A helical minibinder against a DUF1398 family protein

The starting design is a 70-residue minibinder that lays two helices against a DUF1398 family protein from a Deltaproteobacteria bacterium. Every structure and binding outcome described here is a computed prediction, and none comes from an assay.

Target sequence: MSPEVYAAIHDCAVESSLGKLHFGEVLRRLSAAGVESYHADYRDGHTRYYLPNGDTTAVLLGHEHPPIAEALDADALQEAIRGSQRGDVRYPEFIVRSCAAGCVGYVVWIAGRHVTYFGRRGEQHVERFPASL

Starting binder sequence: MLTRSDRRFLETAQRQLDYAERNGGDREVLALIKRAARSAKRRGRLTRAGARELARQIRRFLRRRARARR

Predicted structure:
């Protein structure tokens, strides 16, 4: 992985964790860096980024996650997701709300233009990117 | 004495400190690293040896930043 791609991924992750970026901005930067997907694991505390050639890098999420609810609340999760897609909910708030909704992590499929969110029991909630992204 | 998890944490923390040197936001970045370290300790993903090394990492960063302000 080139130093430039490494820096782009890690800088994006820091700025997102600081609440400086909206989701659309994260997608644009990671897509420009060649990232095809990334997996945030709240309990492991890392996000892993994947490139098409098999290169990966992992970064700290930079936040303590609050307690994760036992059951997935799909409606509450969807509200938080839609707020994030609109640019109304930045990543630090998204973490709090998604944990309260029972989310343990997610995979952003940049090429597939959707996100899969997971609950403790393997529950899945899939949200497509809005057409404007 | 450093575990694989310790080395992973320290490597990522260093990249976040490097971001602060390029872009500022020292206080916010340090708070982010410290919150992550507390979480990692609770989960058994950062040992006492790793935490000592993180403290050394942060001290080196602060010394560099103090020199840069002069």
């Amino acid at each position: 992985m080139s130093p430039e791609v490494y820096a782009a991924i890690h800088d994006c992750a820091v700025e997102s964790s600081l609440g400086k970026l909206h989701f659309g901005e994260v997608l644009r930067r990671l897509s420009a860096a060649g990232v095809e997907s990334y997996h945030a694991d709240y309990r492991d505390g890392h996000t892993r980024y994947y490139l098409p050639n098999g290169d990966t890098t992992a970064v700290l999420l930079g936040h303590e996650h609050p307690p994760i609810a036992e059951a997935l609340d799909a409606d509450a999760l969807q509200e938080a997701i839609r707020g994030s897609q609109r640019g109304d909910v930045r990543y630090p708030e998204f973490i709090v709300r998604s944990c309260a909704a029972g989310c343990v992590g997610y995979v952003v499929w940049i090429a597939g233009r959707h996100v899969t969110y997971f609950g403790r029991r393997g529950e899945q909630h899939v949200e497509r990117f809005p057409a404007s992204l | 004495m450093l575990t694989r998890s310790d080395r992973r944490f320290l490597e990522t923390a260093q990249r976040q400190l490097d971001y602060a040197e390029r872009n500022g936001g020292d206080r916010e970045v340090l708070a982010l690293i410290k919150r992550a370290a507390r979480s990692a300790k609770r989960r058994g993903r950062l040992t006492r040896a790793g935490a000592r090394e993180l403290a050394r990492q942060i001290r080196r960063f602060l010394r560099r930043r103090a020199r840069a302000r002069r």

The binder's first helix sets Phe9 and Thr12 on a target strand at Leu60, and Arg15, Gln16 and Tyr19 along a target helix running from Tyr6 to Glu15. From the second helix, Leu32 reaches the target's Ser17 and Leu18. Binder arginines form salt bridges with the target's Asp11, Asp44 and Glu64. Each step makes two substitutions in the working design, the best binder up to that point.

The first step combines Tyr19→Phe and Arg45→Glu. Tyr19 lies against the target's Asp11, Val14 and Glu15, hydrogen-bonding to Glu15, while Arg45, in a binder loop, pairs with target Asp44. After these substitutions, the binder is predicted to show a large loss in affinity. No reliable pose emerges. Removing the hydroxyl and placing an acid beside Asp44 could both contribute.

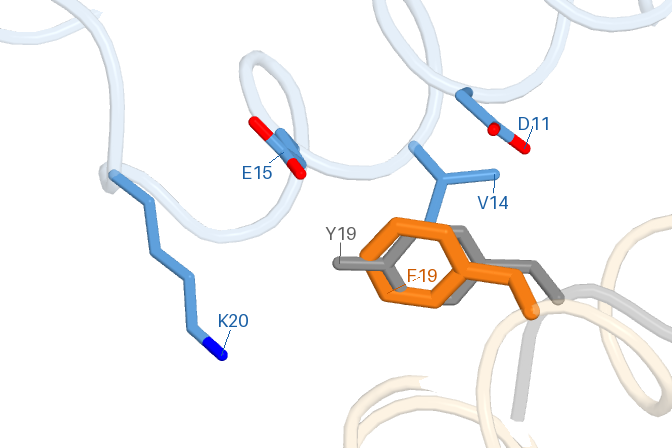
Tyr19→Phe near target Asp11, Val14 and Glu15, with the old side chain gray, the new one orange and target residues blue. Here and below, any dashes link polar atoms that lie close in one sampled model; only those that persist from model to model count as bonds in the text.

Arg38→Tyr and Arg43→Gln alter the second helix. Arg38 forms a salt bridge with target Glu64, and the binder's Arg43 hydrogen-bonds to the backbone of the target's Arg43 and Asp44. With both installed, the design is expected to prove an inferior binder. Its placement is uncertain, but losing two positive charges near acidic loops is a plausible cause.

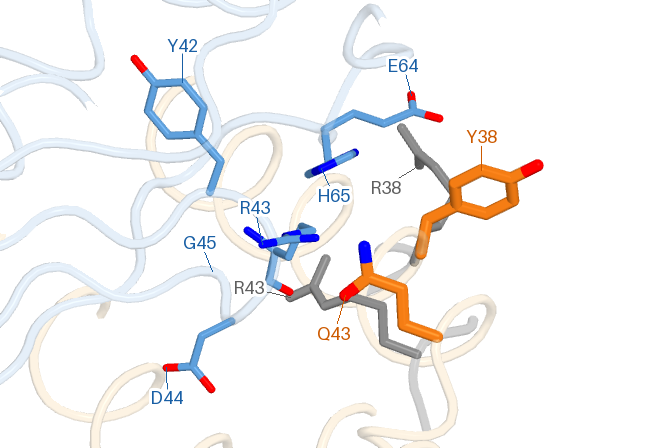
Arg38→Tyr and Arg43→Gln beside the target's Arg43, Asp44 and Glu64.

Tyr19→Arg comes with Leu32→Ala. The tyrosine rests on the target helix, and the leucine on target Ser17, Leu18 and Gly62. The binder bearing this pair is modelled to stick far worse than the working design. It finds no dependable pose, perhaps because alanine gives up much of the leucine's nonpolar surface, though the arginine may share responsibility.

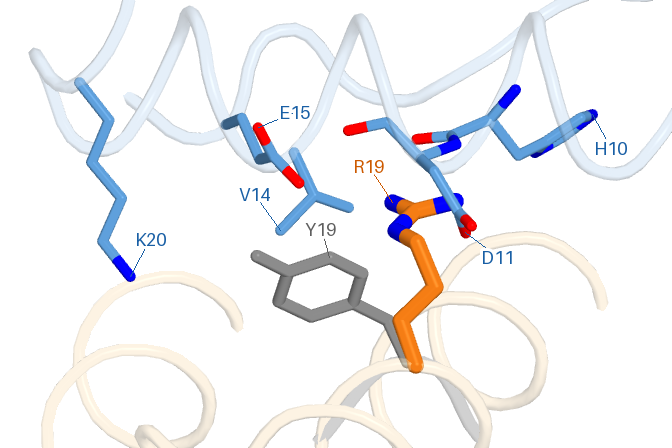
Tyr19→Arg, overlaid on the earlier pose, near target Asp11, Val14 and Glu15.

Arg8→Ala and Arg38→Lys change two salt-bridging residues. Arg8 pairs with target Asp44 but also lies near the positive target Arg48, and Arg38 pairs with Glu64. The predicted effect on binding is favorable, and both substitutions enter the working design. Neither new residue keeps a steady target contact. Binder Ala36 now meets Gly62, while Thr12 leaves Val59. These contacts do not readily explain the gain, but the two bridges appear dispensable here.

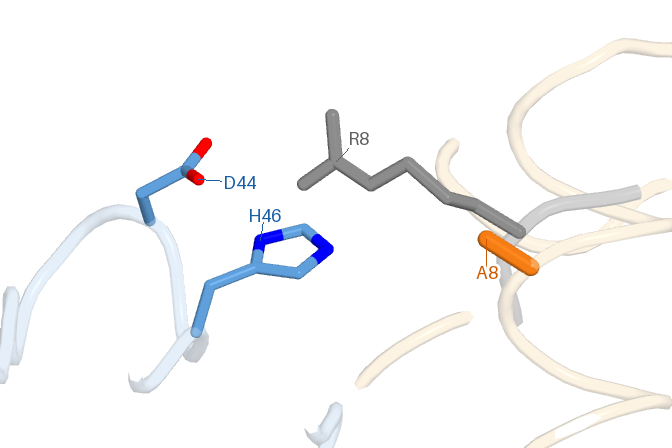
Arg8→Ala beside target Asp44 and His46.

The next step pairs Ala8→Arg with Arg15→Val. Ala8 has no lasting target contact, and Arg15 lies on the target's Tyr6 and His10. Relative to the working design, the pair is predicted to disfavor complex formation. Val15 touches the same two rings, while Arg8 returns near Arg48 without recovering its salt bridge. Uncompensated repulsion in this pose, or valine's poor fit to a helix, may account for the loss.

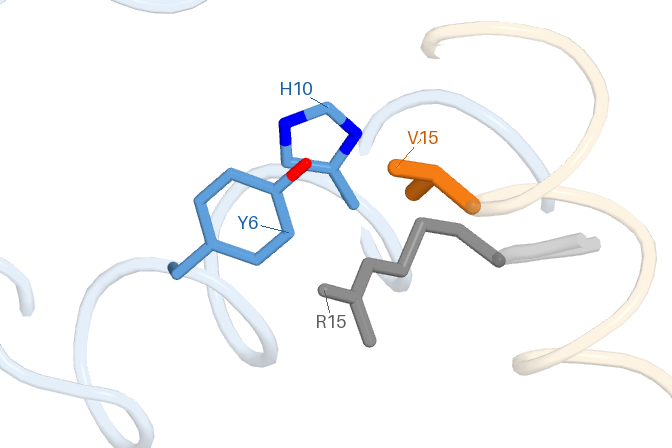
Arg15→Val against target Tyr6 and His10.

Thr12→Phe is tried with Tyr19→Asn. Thr12 sits against target Leu60 and hydrogen-bonds to its backbone, and Tyr19 still bonds to target Glu15. Binding drops sharply in the model, leaving no trustworthy pose. A phenyl ring cannot make the threonine's hydrogen bond and may be too large for its place on the strand.

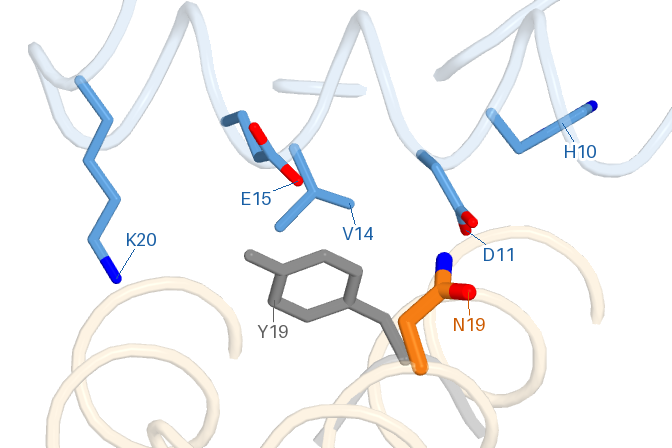
Tyr19→Asn, overlaid on the earlier pose, near target Asp11, Val14 and Glu15.

Thr12→Phe is then combined with Tyr19→Leu, disturbing the same contacts with the target's Leu60 and helix. After these substitutions, the binder is expected to show a large loss in affinity. The pose is again unresolved. Similar results with polar and nonpolar residues at position 19 cast suspicion on the shared Phe12, although neither step isolates it.

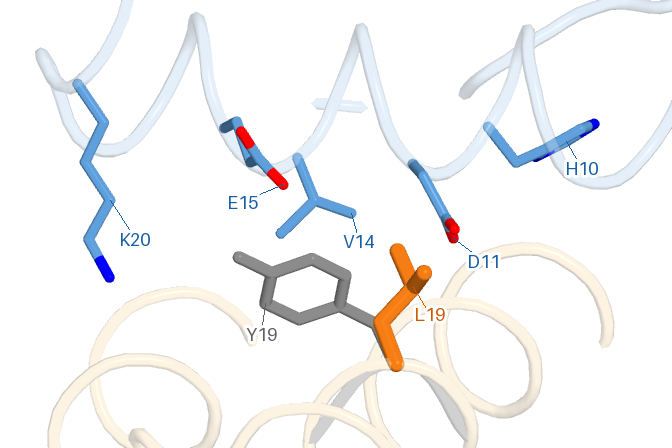
Tyr19→Leu, overlaid on the earlier pose, near target Asp11, Val14 and Glu15.

Phe9→Met and Arg45→Asn follow. Phe9 covers target Leu60, while Arg45 holds target Asp44 by a salt bridge and a backbone hydrogen bond. With these installed, the design is predicted to be an inferior binder. Met9 still reaches Leu60, but Asn45 makes no steady contact. The missing charge pair is the more visible explanation, though flexible methionine may also pack less well than a ring.

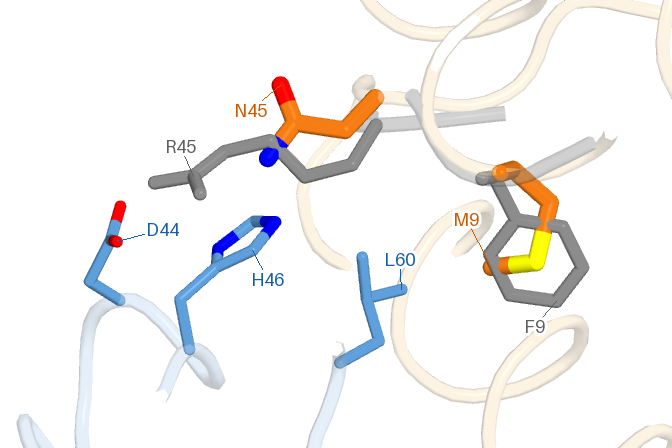
Phe9→Met and Arg45→Asn with target Asp44, His46 and Leu60.

Leu32→Gly and Arg45→Trp replace a leucine now touching the target's Ser17 and His63 and the arginine paired with its Asp44. The binder bearing both is computed to stick far worse than the working design. No convincing arrangement is found. Glycine removes a packing side chain and tends to loosen helices, and tryptophan offers Asp44 no charge, so either could be responsible.

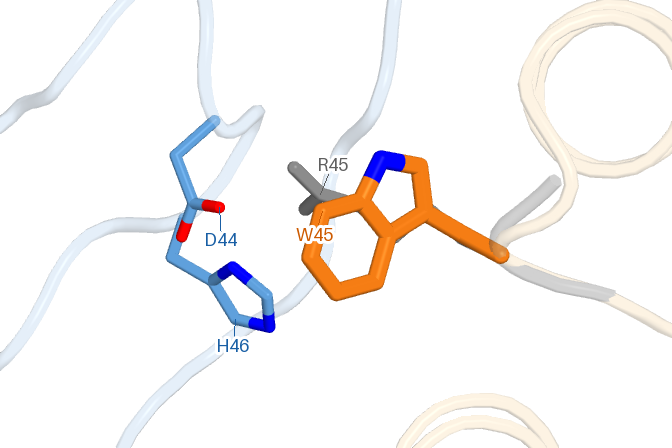
Arg45→Trp, overlaid on the earlier pose, near target Asp44 and His46.

Ala8→Arg returns alongside Gly25→Asn, in the loop after the binder's first helix. Neither old residue touches the target consistently. The computed effect on binding is favorable, and both are carried forward. The pose shifts, and Arg8 now bridges to target Asp44 and makes a backbone hydrogen bond with His46, although Arg48 remains close. Binder Thr12 trades its bond to Leu60 for one to His46 and adds packing on His46 and Ala58. Asn25 stays off the target. Since Arg8 has also accompanied a loss, its value probably depends on the pose and on the other substitution.

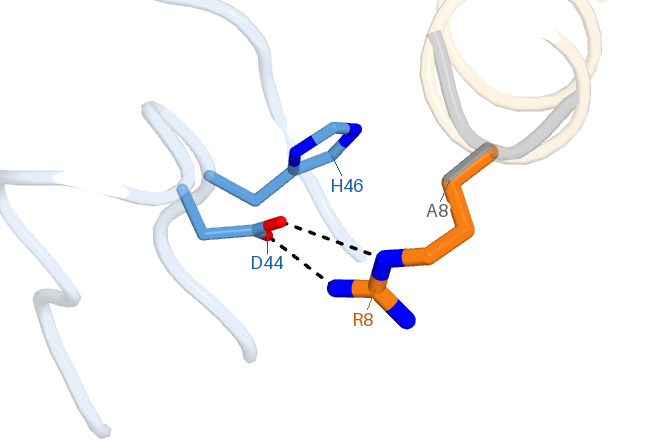
Ala8→Arg near target Asp44 and His46, with the old binder overlaid on the new pose.

Arg35→Tyr and Arg45→Asp change a residue that grazes target Gly62 and one that pairs with target Asp44. Relative to the working design, they are predicted to strongly disfavor complex formation. Tyr35 only brushes the target loop from Gly62 to Glu64, and Asp45 makes just a glancing contact with the target's Arg43. As with glutamate earlier, an acid at position 45 likely turns attraction to Asp44 into repulsion.

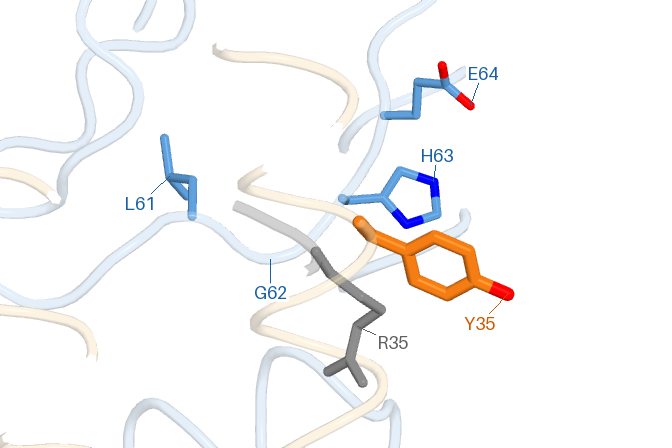
Arg35→Tyr beside target Gly62, His63 and Glu64.

Arg43→Leu is tried with Arg45→Lys. The binder's Arg43 skims the target loop around Asp44 and also His65, while Arg45 bridges to Asp44. Modelled binding drops. Lys45 keeps the bridge and adds a backbone hydrogen bond, and Leu43 touches the loop lightly. However, the pose shifts, separating binder Arg8 from Asp44 and Thr12 from His46. Preserving one charge pair seems insufficient when neighboring contacts give way.

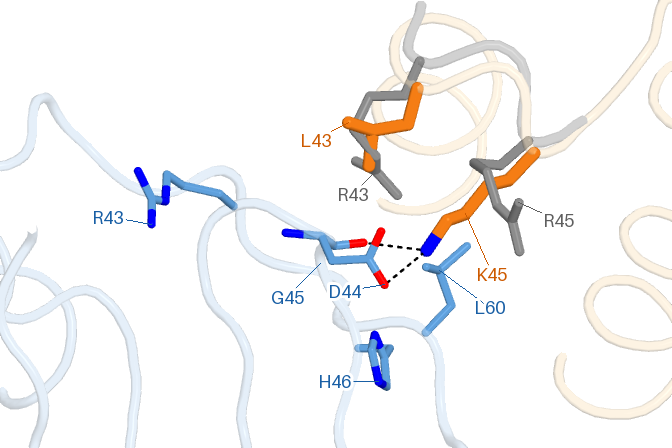
Arg43→Leu and Arg45→Lys near the target's Arg43, Asp44 and His46, with the old binder overlaid on the new pose.

Arg15→Lys and Ala36→Leu affect two light contacts, Arg15 with the target's Tyr6, Thr57 and Ala58, and Ala36 with its Leu60 and Gly62. After these substitutions, the binder is predicted to show a large loss in affinity. It has no well-defined pose. Lysine conserves the charge, so crowding by leucine is a reasonable guess, but the contacts do not settle the matter.

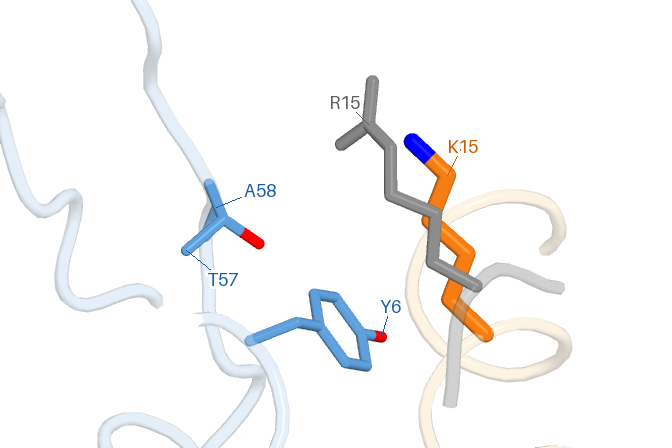
Arg15→Lys near target Tyr6, Thr57 and Ala58.

Thr12→Asn is paired with Asn23→Asp. Thr12 hydrogen-bonds to target His46 and nestles against Ala58, Val59 and Leu60, whereas Asn23 just reaches target Ala7. With both installed, the design is expected to prove a far inferior binder. The model cannot place it with confidence. Asparagine lacks threonine's methyl group and may suit this largely nonpolar site poorly, while Asp23 adds a charge of uncertain effect.

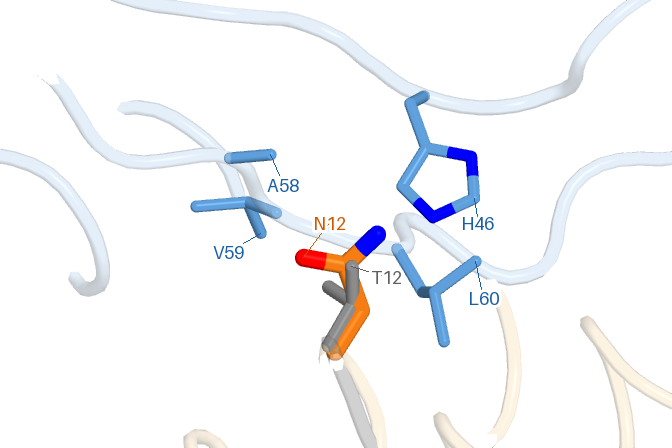
Thr12→Asn, overlaid on the earlier pose, among target His46, Ala58, Val59 and Leu60.

Leu32→Ala recurs with Ser39→Asp. Leu32 now lies on the target's Val14 and Leu61, and Ser39 hydrogen-bonds to its Glu64 and the backbone of His63. The binder bearing these is predicted to stick far worse than the working design. In a shifted pose, Ala32 meets only Gly62, and Asp39 lies against Glu64 with neither hydrogen bond. Lost nonpolar packing and two adjacent acids probably both count against it.

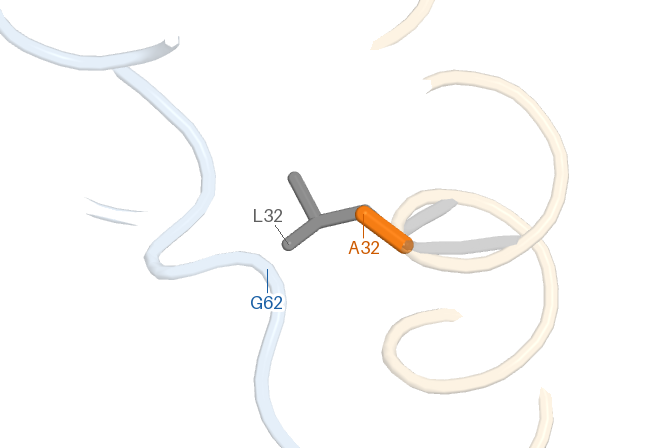
Leu32→Ala near target Gly62, with the old binder overlaid on the new pose.

Tyr19→Glu is combined with Lys34→Leu. Tyr19 now rests on the target's Tyr6, Ala7 and His10 and hydrogen-bonds to Asp11, while Lys34 has no steady contact. The predicted effect on binding is strongly favorable, and both are kept. Glu19 lies against Tyr6 and His10, and Leu34 stays off the target. Binder Asn23 gains packing and a backbone hydrogen bond at Ala7, and Glu28 reaches Leu18, although Gln16 leaves His10. A slimmer residue at 19 may let the helix settle in this pose, or Leu34 may steady the binder itself. Their contributions cannot be separated.

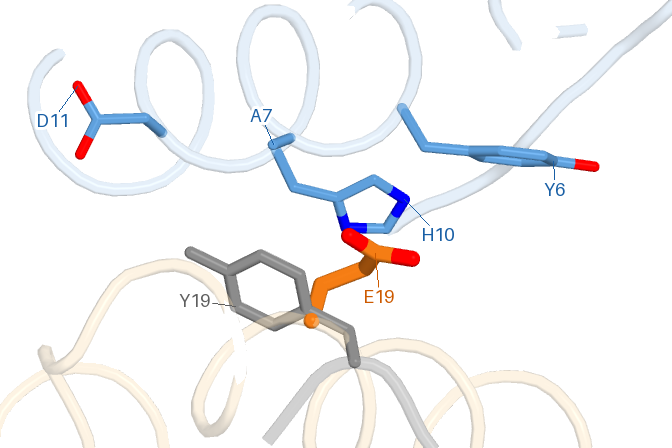
Tyr19→Glu among target Tyr6, Ala7, His10 and Asp11.

This design is the best overall, with a confidently modelled interface and predicted binding far better than at the start. It carries Tyr19→Glu, Gly25→Asn, Lys34→Leu and Arg38→Lys, with Arg8 restored.

Final binder sequence: MLTRSDRRFLETAQRQLDEAERNGNDREVLALILRAAKSAKRRGRLTRAGARELARQIRRFLRRRARARR

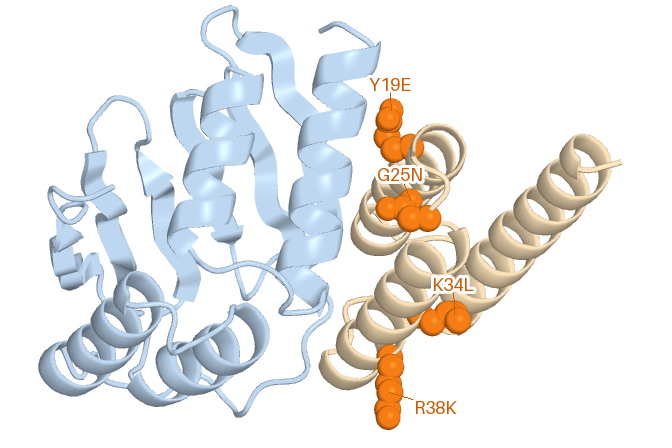
The final complex, with the target pale blue, the binder pale orange and side chains that differ from the start as orange spheres.

Because the substitutions come in pairs, preferences at single positions remain inferences. On the target's strands, the predictions favor small, hydrogen-bonding Thr12 between His46 and Leu60, with Phe9, Gln16 and compact Ala36 around Leu60. Along the target helix, they favor Arg15 and Glu19 at His10, Arg22 and Asn23 at Ala7, and a substantial nonpolar residue, Leu32, against Val14, Ser17 and Leu18. Glu19 is supported only together with Leu34 and in the later pose, since other replacements for the tyrosine all accompany predicted losses.

At the target's acidic loops, the predictions favor positive binder residues, with Arg8 facing Asp44 and Arg42 facing Glu64. They also favor keeping the binder's Arg43 and Arg45, although neither holds a steady contact in the final model. They disfavor acids at binder positions 39 and 45, bulk at 12 or 36, asparagine at 12, and shrinking Leu32.